Mutating a nanobody against a Pedobacter response regulator

The target is a Pedobacter response regulator, possibly a single domain of it: MGKKILAIDDDIDILSIFQLVLEEDGFEVITSQIGISPEALSLMLPDLILLDINIDGFPKSGVDICTEYKMHKAVEHVPVLLVSSEHNLEMLAASCKANGFLSKPFNITELTNKVKEFVSSEIN

The starting nanobody is: QVQLVESGGGLVQPGGSLRLSCAASGIISSIYGGGWYRQAPGKQRELVARSTRRGRIKYADSVKGRFTISRDNDKSTVYLQMNSLKPEDTAVYYCNILEVYDDNNKPSLSWGQGTQVTVSS

Computed backbone of the complex, before any changes:
């Protein structure tokens, strides 16, 4: 059974890229164009979260969201990768205790290698 | 850059069928996959069906068993066969294709301009 990845980004193009690339490698990719509460996340229990920082139309940044997750006992263990074009991305990831980061723009190899640092793929 | 043109939309009665086509033209160096999306007025664009490079196919729950995505590589065309259409399927349907340009494996997503599907009695 493939590992489950939740991708949160307001940009449907980025979400489509995540789905097409990562599902090719056997991951199950669930997408949301808005933030997901820690409570809703606890019902999903993904193996990894790809999280945008600037989420248009949502009142919290990905930095705020990641901070909430890491303070919530039921979901604090879920790895979070920040995926953003912010120039200070490494510092922002450290500030919210994200498990890693990936700069936009990224190539397919950068995306897949970063994801596989946290979850293994299953290809039947 | 690939140019995508959807066709095959129209007005159909509930229970009817339509076949959408997405014809790709231009330089197509490496296609990583693509899909069909739809957008009803006042709603966000949502996935209908997608197919990855190796042919992993996913359907939205609302269309499973009724819609079938397929591809004709010789014609660089992706199809969406829509059977048992319902009024809830009324939307503009868009195709997309993920290309990879140059040796850096950079993704490039292209969208068509859309084709209207209207299901009403």
């Amino acid at each position: 059974m493939g590992k489950k990845i939740l991708a949160i980004d307001d940009d449907i193009d980025i979400l489509s890229i995540f789905q097409l690339v990562l599902e090719e490698d056997g991951f199950e990719v669930i997408t949301s164009q808005i933030g997901i509460s820690p409570e809703a996340l606890s019902l999903m229990l993904p193996d990894l979260i790809l999280l945008d920082i600037n989420i248009d139309g949502f009142p919290k940044s990905g930095v705020d969201i990641c901070t909430e997750y890491k303070m919530h006992k039921a979901v604090e263990h879920v790895p979070v990768l920040l995926v953003s074009s912010e120039h200070n991305l490494e510092m922002l990831a450290a500030s919210c205790k994200a498990n890693g980061f990936l700069s936009k723009p990224f190539n397919i190899t950068e995306l897949t290698n970063k994801v596989k640092e946290f979850v293994s793929s299953e290809i039947n | 850059q690939v140019q995508l043109v959807e066709s095959g939309g129209g007005l159909v009665q509930p229970g009817g069928s339509l076949r959408l086509s997405c014809a790709a033209s231009g330089i197509i160096s490496s296609i990583y996959g693509g899909g069909w999306y739809r957008q009803a007025p006042g709603k966000q664009r949502e996935l209908v069906a997608r197919s990855t490079r190796r042919g992993r196919i996913k359907y939205a729950d609302s269309v499973k068993g009724r819609f079938t995505i397929s591809r004709d590589n010789d014609k660089s065309t992706v199809y969406l066969q829509m059977n048992s259409l319902k009024p809830e399927d009324t939307a503009v349907y868009y195709c997309n294709i993920l290309e990879v340009y140059d040796d850096n494996n950079k993704p490039s997503l292209s969208w068509g301009q859309g084709t209207q599907v209207t299901v009403s009695s």

The site centres on the target helix running from I12 to E24. Nanobody framework residues Y37, R45 and W111 meet one end, and CDR2 forms salt bridges with target E23 and E24 at the other. CDR3 lies across target I17 and L20 and reaches N107, I108 and T109, where a loop enters another helix. Numbering is sequential along each chain, with no antibody scheme.

All structures and outcomes here are computed, and none has been tested experimentally. Each step mutates the best design so far, which I call the template.

We begin with K106M in CDR3, and predicted binding improves relative to the starting template. The lysine only grazes target N107, whereas methionine packs against target P105, F106 and N107. A flexible, uncharged side chain probably suits the proline and aromatic rings better. M106 is carried forward.

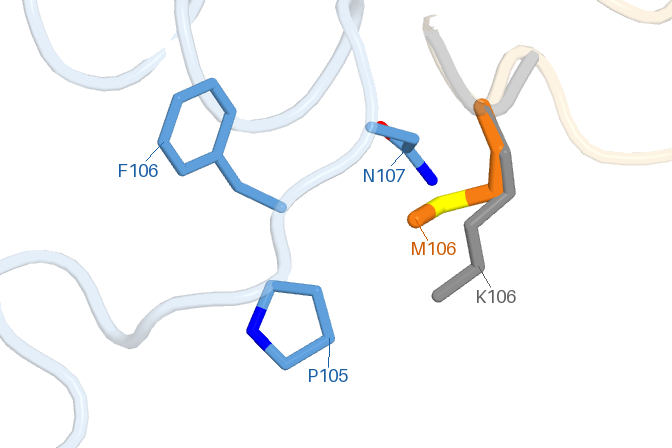
K106M beside target P105, F106 and N107, with the old side chain gray, the new one orange and target residues blue. Dashes in these pictures mark polar contacts in a single prediction; the text follows the consensus of the predictions, so the two can differ.

Binding strength for the G33S variant, in CDR1, is predicted to be far lower than for the template. Serine packs on target L20, which glycine hardly reaches, but nanobody Y37 loses target I12 and R50 shifts its packing from target Q19 to E23. Even a small side chain here may disturb how the nanobody sits.

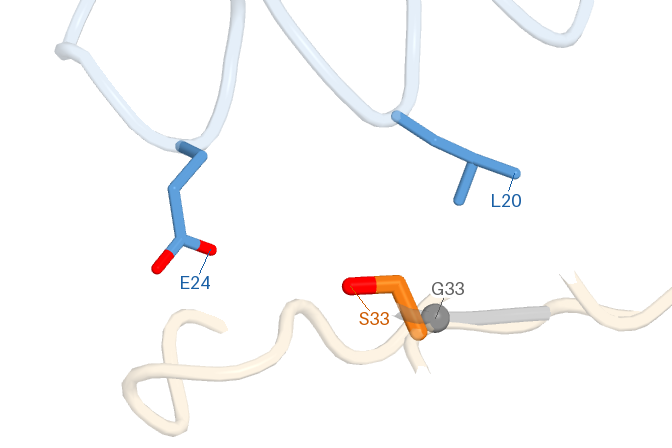
G33S with target L20 and E24.

After R50K in CDR2, the predicted affinity is about the same. Lysine keeps the salt bridge to target E23 and the packing on Q19, adding contact with L20 and E23. Either long, positive side chain seems to serve, and the template keeps arginine.

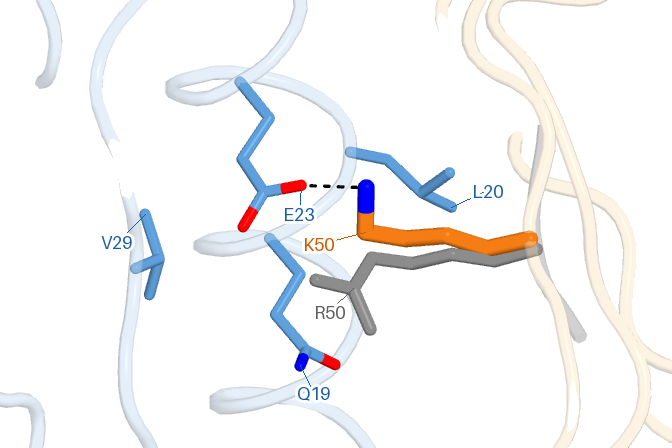
R50K with target Q19, L20, E23 and V29.

With G34N in CDR1, modelled binding improves on the template. Both glycine and asparagine merely brush target L20, and the only other change is that nanobody L109 stops packing on target S16. The contacts do not explain the gain, but N34 joins the template.

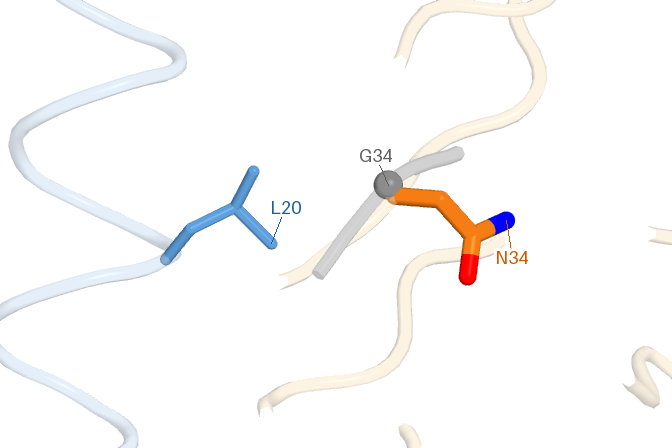
G34N near target L20.

The M106G variant is expected to bind far more weakly than the template. Glycine gives up the packing on target F106 and N107. Next door, nanobody N105 loses its packing on target N107 and I108 and its backbone hydrogen bond to I108. Methionine may therefore both cover the target loop and steady this stretch of CDR3.

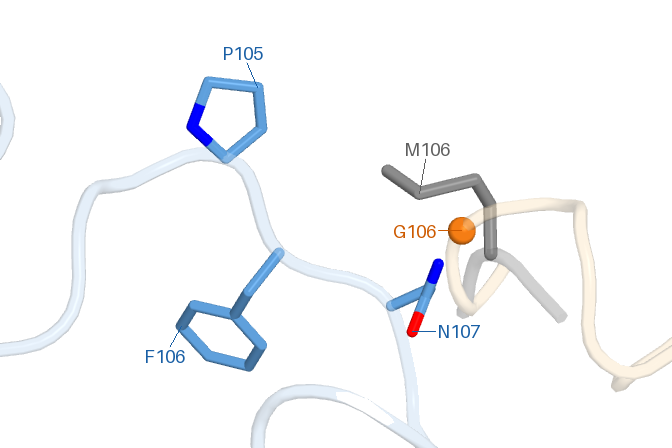
M106G with target P105, F106 and N107.

After I57T in CDR2, the computed affinity is essentially unchanged. Neither residue makes steady contact with the target. Nanobody R56 loses its hydrogen bond to the backbone of target E23, apparently at little cost. The template keeps isoleucine.

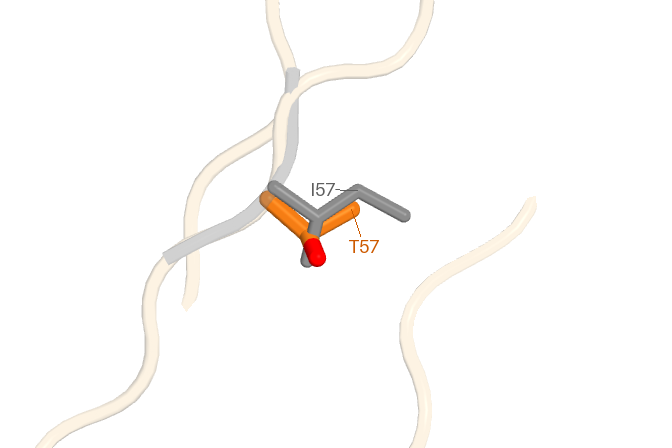
I57T, with no target residue close enough to be drawn.

With L109Q in CDR3, predicted binding deteriorates sharply. Glutamine packs on target D13 and I17 as leucine does and adds a hydrogen bond to S16, but nanobody Y37 loses its own bond to that serine. One hydrogen bond replaces another, and a polar amide is probably a poorer neighbour for I17.

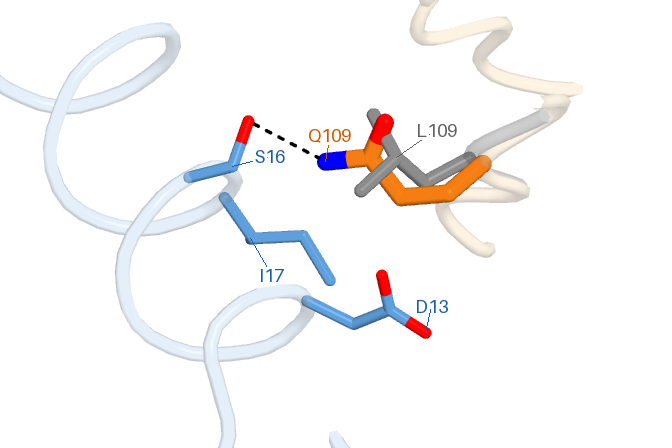
L109Q with target D13, S16 and I17.

Modelled binding strength for R53P, in CDR2, is far below the template's. Arginine holds target E24 through both a salt bridge and a backbone hydrogen bond. Proline, with neither a charge nor a backbone NH, only packs against it. A new salt bridge from nanobody R54 to target D25 evidently does not compensate.

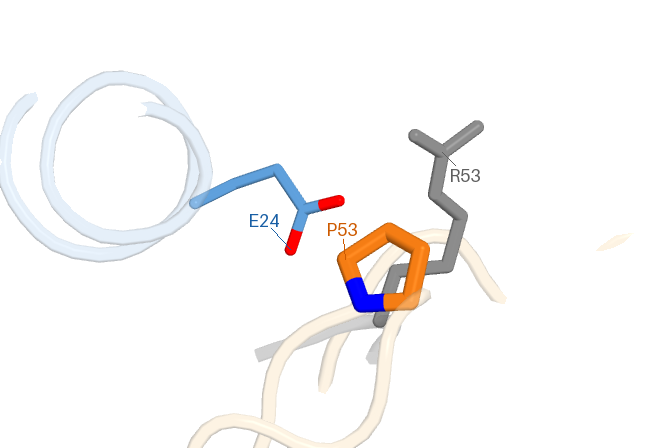
R53P with target E24.

After S30R in CDR1 together with N105G and M106G in CDR3, the predicted affinity is far lower. Position 30 has no steady target contact before or after. Nanobody N105 packs on target N107 and I108 and hydrogen-bonds to T109 and the I108 backbone, all of which glycine loses, while G106 scarcely reaches target F106 and N107. Since M106G alone is already very costly, we cannot tell what the other two mutations contribute.

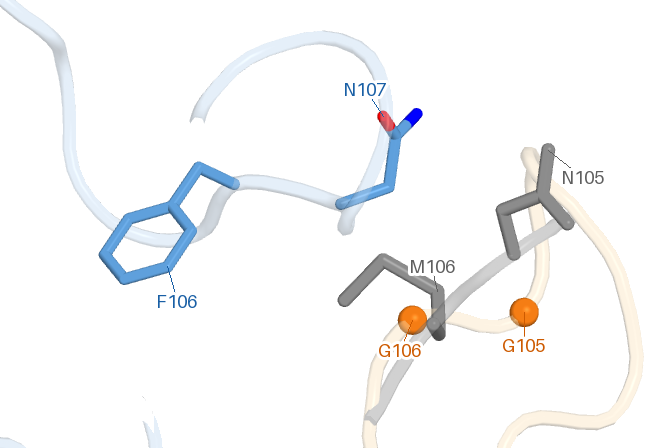
N105G and M106G with target F106 and N107, the old nanobody laid onto the new pose.

With P107A in CDR3, computed binding falls far behind the template. Proline packs on target I17, N107 and I108, and alanine keeps only I108. Nanobody N105 and M106 lose packing too. The ring likely does two jobs, bridging the target's two helices and stiffening the nanobody loop.

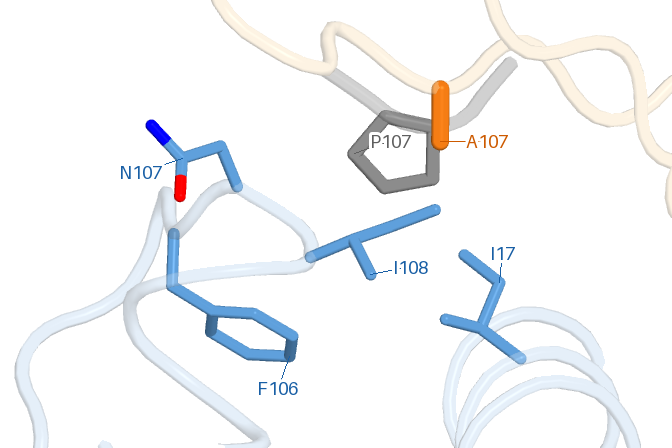
P107A with target I17, F106, N107 and I108.

The L109Y variant is predicted to bind much less strongly than the template. Tyrosine still packs on target D13 and I17, but farther away nanobody Y37 loses target I12 and T52 loses L20. I suspect the larger ring nudges the nanobody out of position.

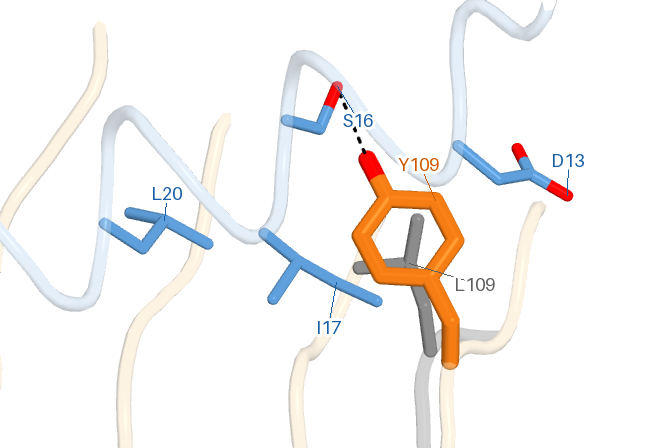
L109Y with target D13, S16, I17 and L20.

After N34I, the expected affinity is much lower. Isoleucine, like asparagine, only skims target L20, and the contacts elsewhere show only gains, so they offer no explanation. A bulky, beta-branched residue may fit the nanobody's own structure less well than asparagine or glycine.

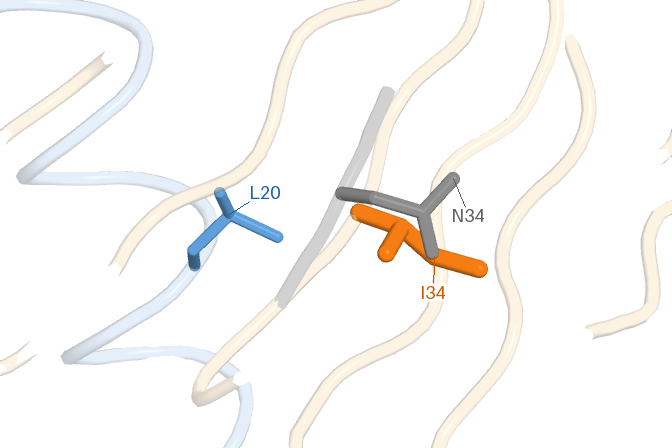
N34I near target L20.

With L109N, predicted binding is far poorer than the template's. Asparagine trades leucine's packing on target D13 and I17 for hydrogen bonds to S16 and the D13 backbone, while nanobody Y37 and N96 both lose their bonds to S16. Taken with glutamine and tyrosine, this suggests that the position prefers a nonpolar side chain of moderate size.

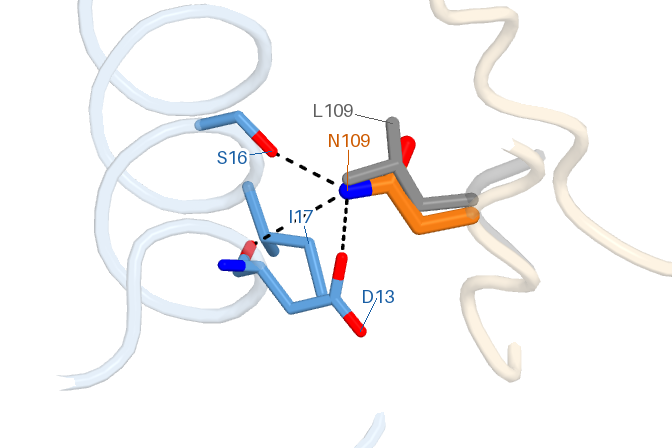
L109N with target D13, S16 and I17.

Computed binding strength for G33M is far lower than for the template. Methionine packs on target L20, V21 and E24, much more than glycine can, but nanobody Y32 loses target V21, Y37 loses I12 and R50 loses Q19. The last two losses also occur with serine, so there seems to be little room for a side chain here.

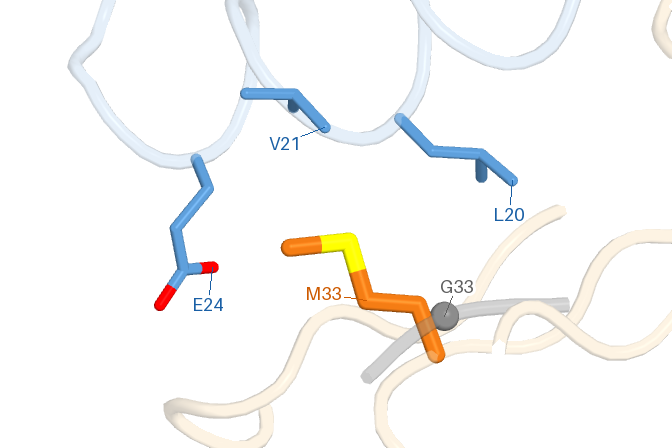
G33M with target L20, V21 and E24.

After T52N and R56N in CDR2 together with V100Y in CDR3, the modelled affinity is much lower. Threonine packs on target L20, E23 and E24 and hydrogen-bonds to E24, whereas N52 is barely in contact. N56 loses arginine's packing on target E24 and its bond to the E23 backbone, and Y100 packs on target I108 as valine does. Nanobody R53 and R54 also lose their backbone hydrogen bonds to E24. A loosened CDR2 is a plausible cause, though no single mutation can be blamed.

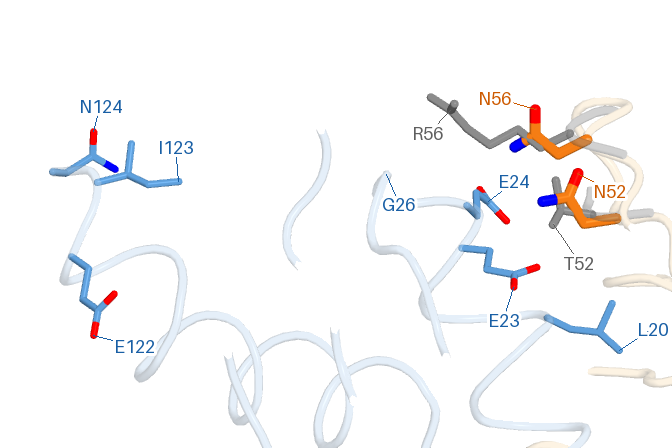
T52N and R56N with target L20, E23, E24 and nearby residues.

With R56I in CDR2 together with Y101E and S108L in CDR3, predicted binding improves on the template. Isoleucine only brushes target E23 and E24, giving up arginine's hydrogen bond and packing. Nanobody positions 101 and 108 make no steady target contact before or after. The contacts do not account for the gain, and I cannot assign it to any one mutation. All three are carried forward.

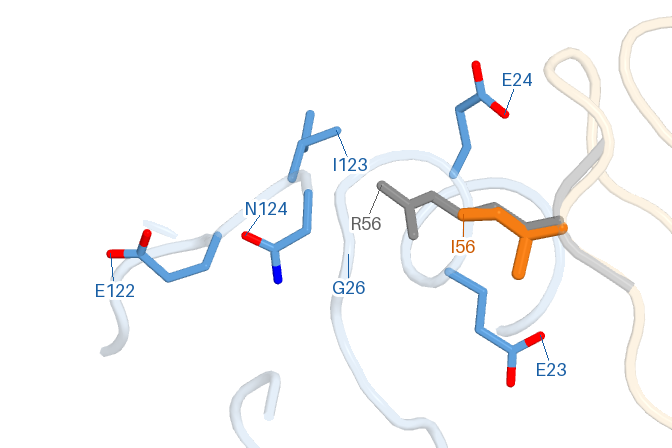
R56I with target E23, E24 and nearby residues.

The best design combines G34N, R56I, Y101E, K106M and S108L. It is predicted to bind far better than the starting nanobody, and its interface is modelled with confidence.

Its sequence is: QVQLVESGGGLVQPGGSLRLSCAASGIISSIYGNGWYRQAPGKQRELVARSTRRGIIKYADSVKGRFTISRDNDKSTVYLQMNSLKPEDTAVYYCNILEVEDDNNMPLLSWGQGTQVTVSS

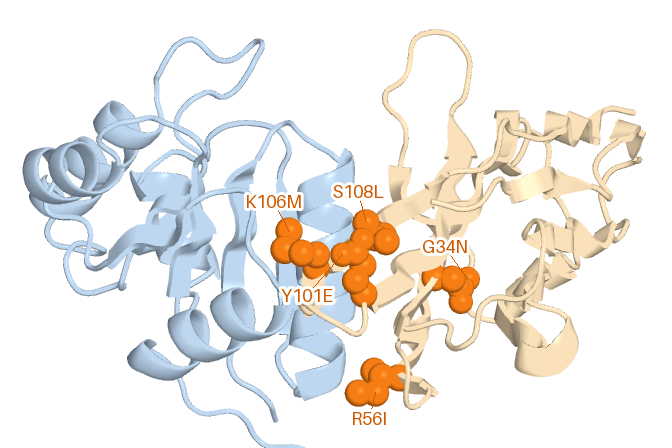
The whole final complex, with the target pale blue, the nanobody pale orange and side chains that differ from the start as orange spheres.

For this target, the predictions favor a CDR3 that lays closely fitted nonpolar side chains over the loop and helices. That means methionine at 106 against target P105, F106 and N107, proline at 107 between target I17 and I108, and leucine at 109 against target D13 and I17. Nanobody N105 adds hydrogen bonds alongside, while Y32, L98 and V100 cover target V21, L20 and I108, though none of these four is mutated alone.

At the acidic end of the helix, the predictions favor arginine or lysine at nanobody position 50 for target E23, and R53 with its backbone hydrogen bond to target E24, flanked by T52 and R54. At the other end, the best design keeps framework Y37, R45 and W111 against target I12, D13 and S16. In CDR1, glycine is preferred at 33 and, for unclear reasons, asparagine at 34.

The changes to avoid are side chains at 33, isoleucine at 34, proline at 53, trimming 106 or 107, and polar or bulky replacements at 109. In these models, a new contact is seldom worth having when established ones are lost in exchange.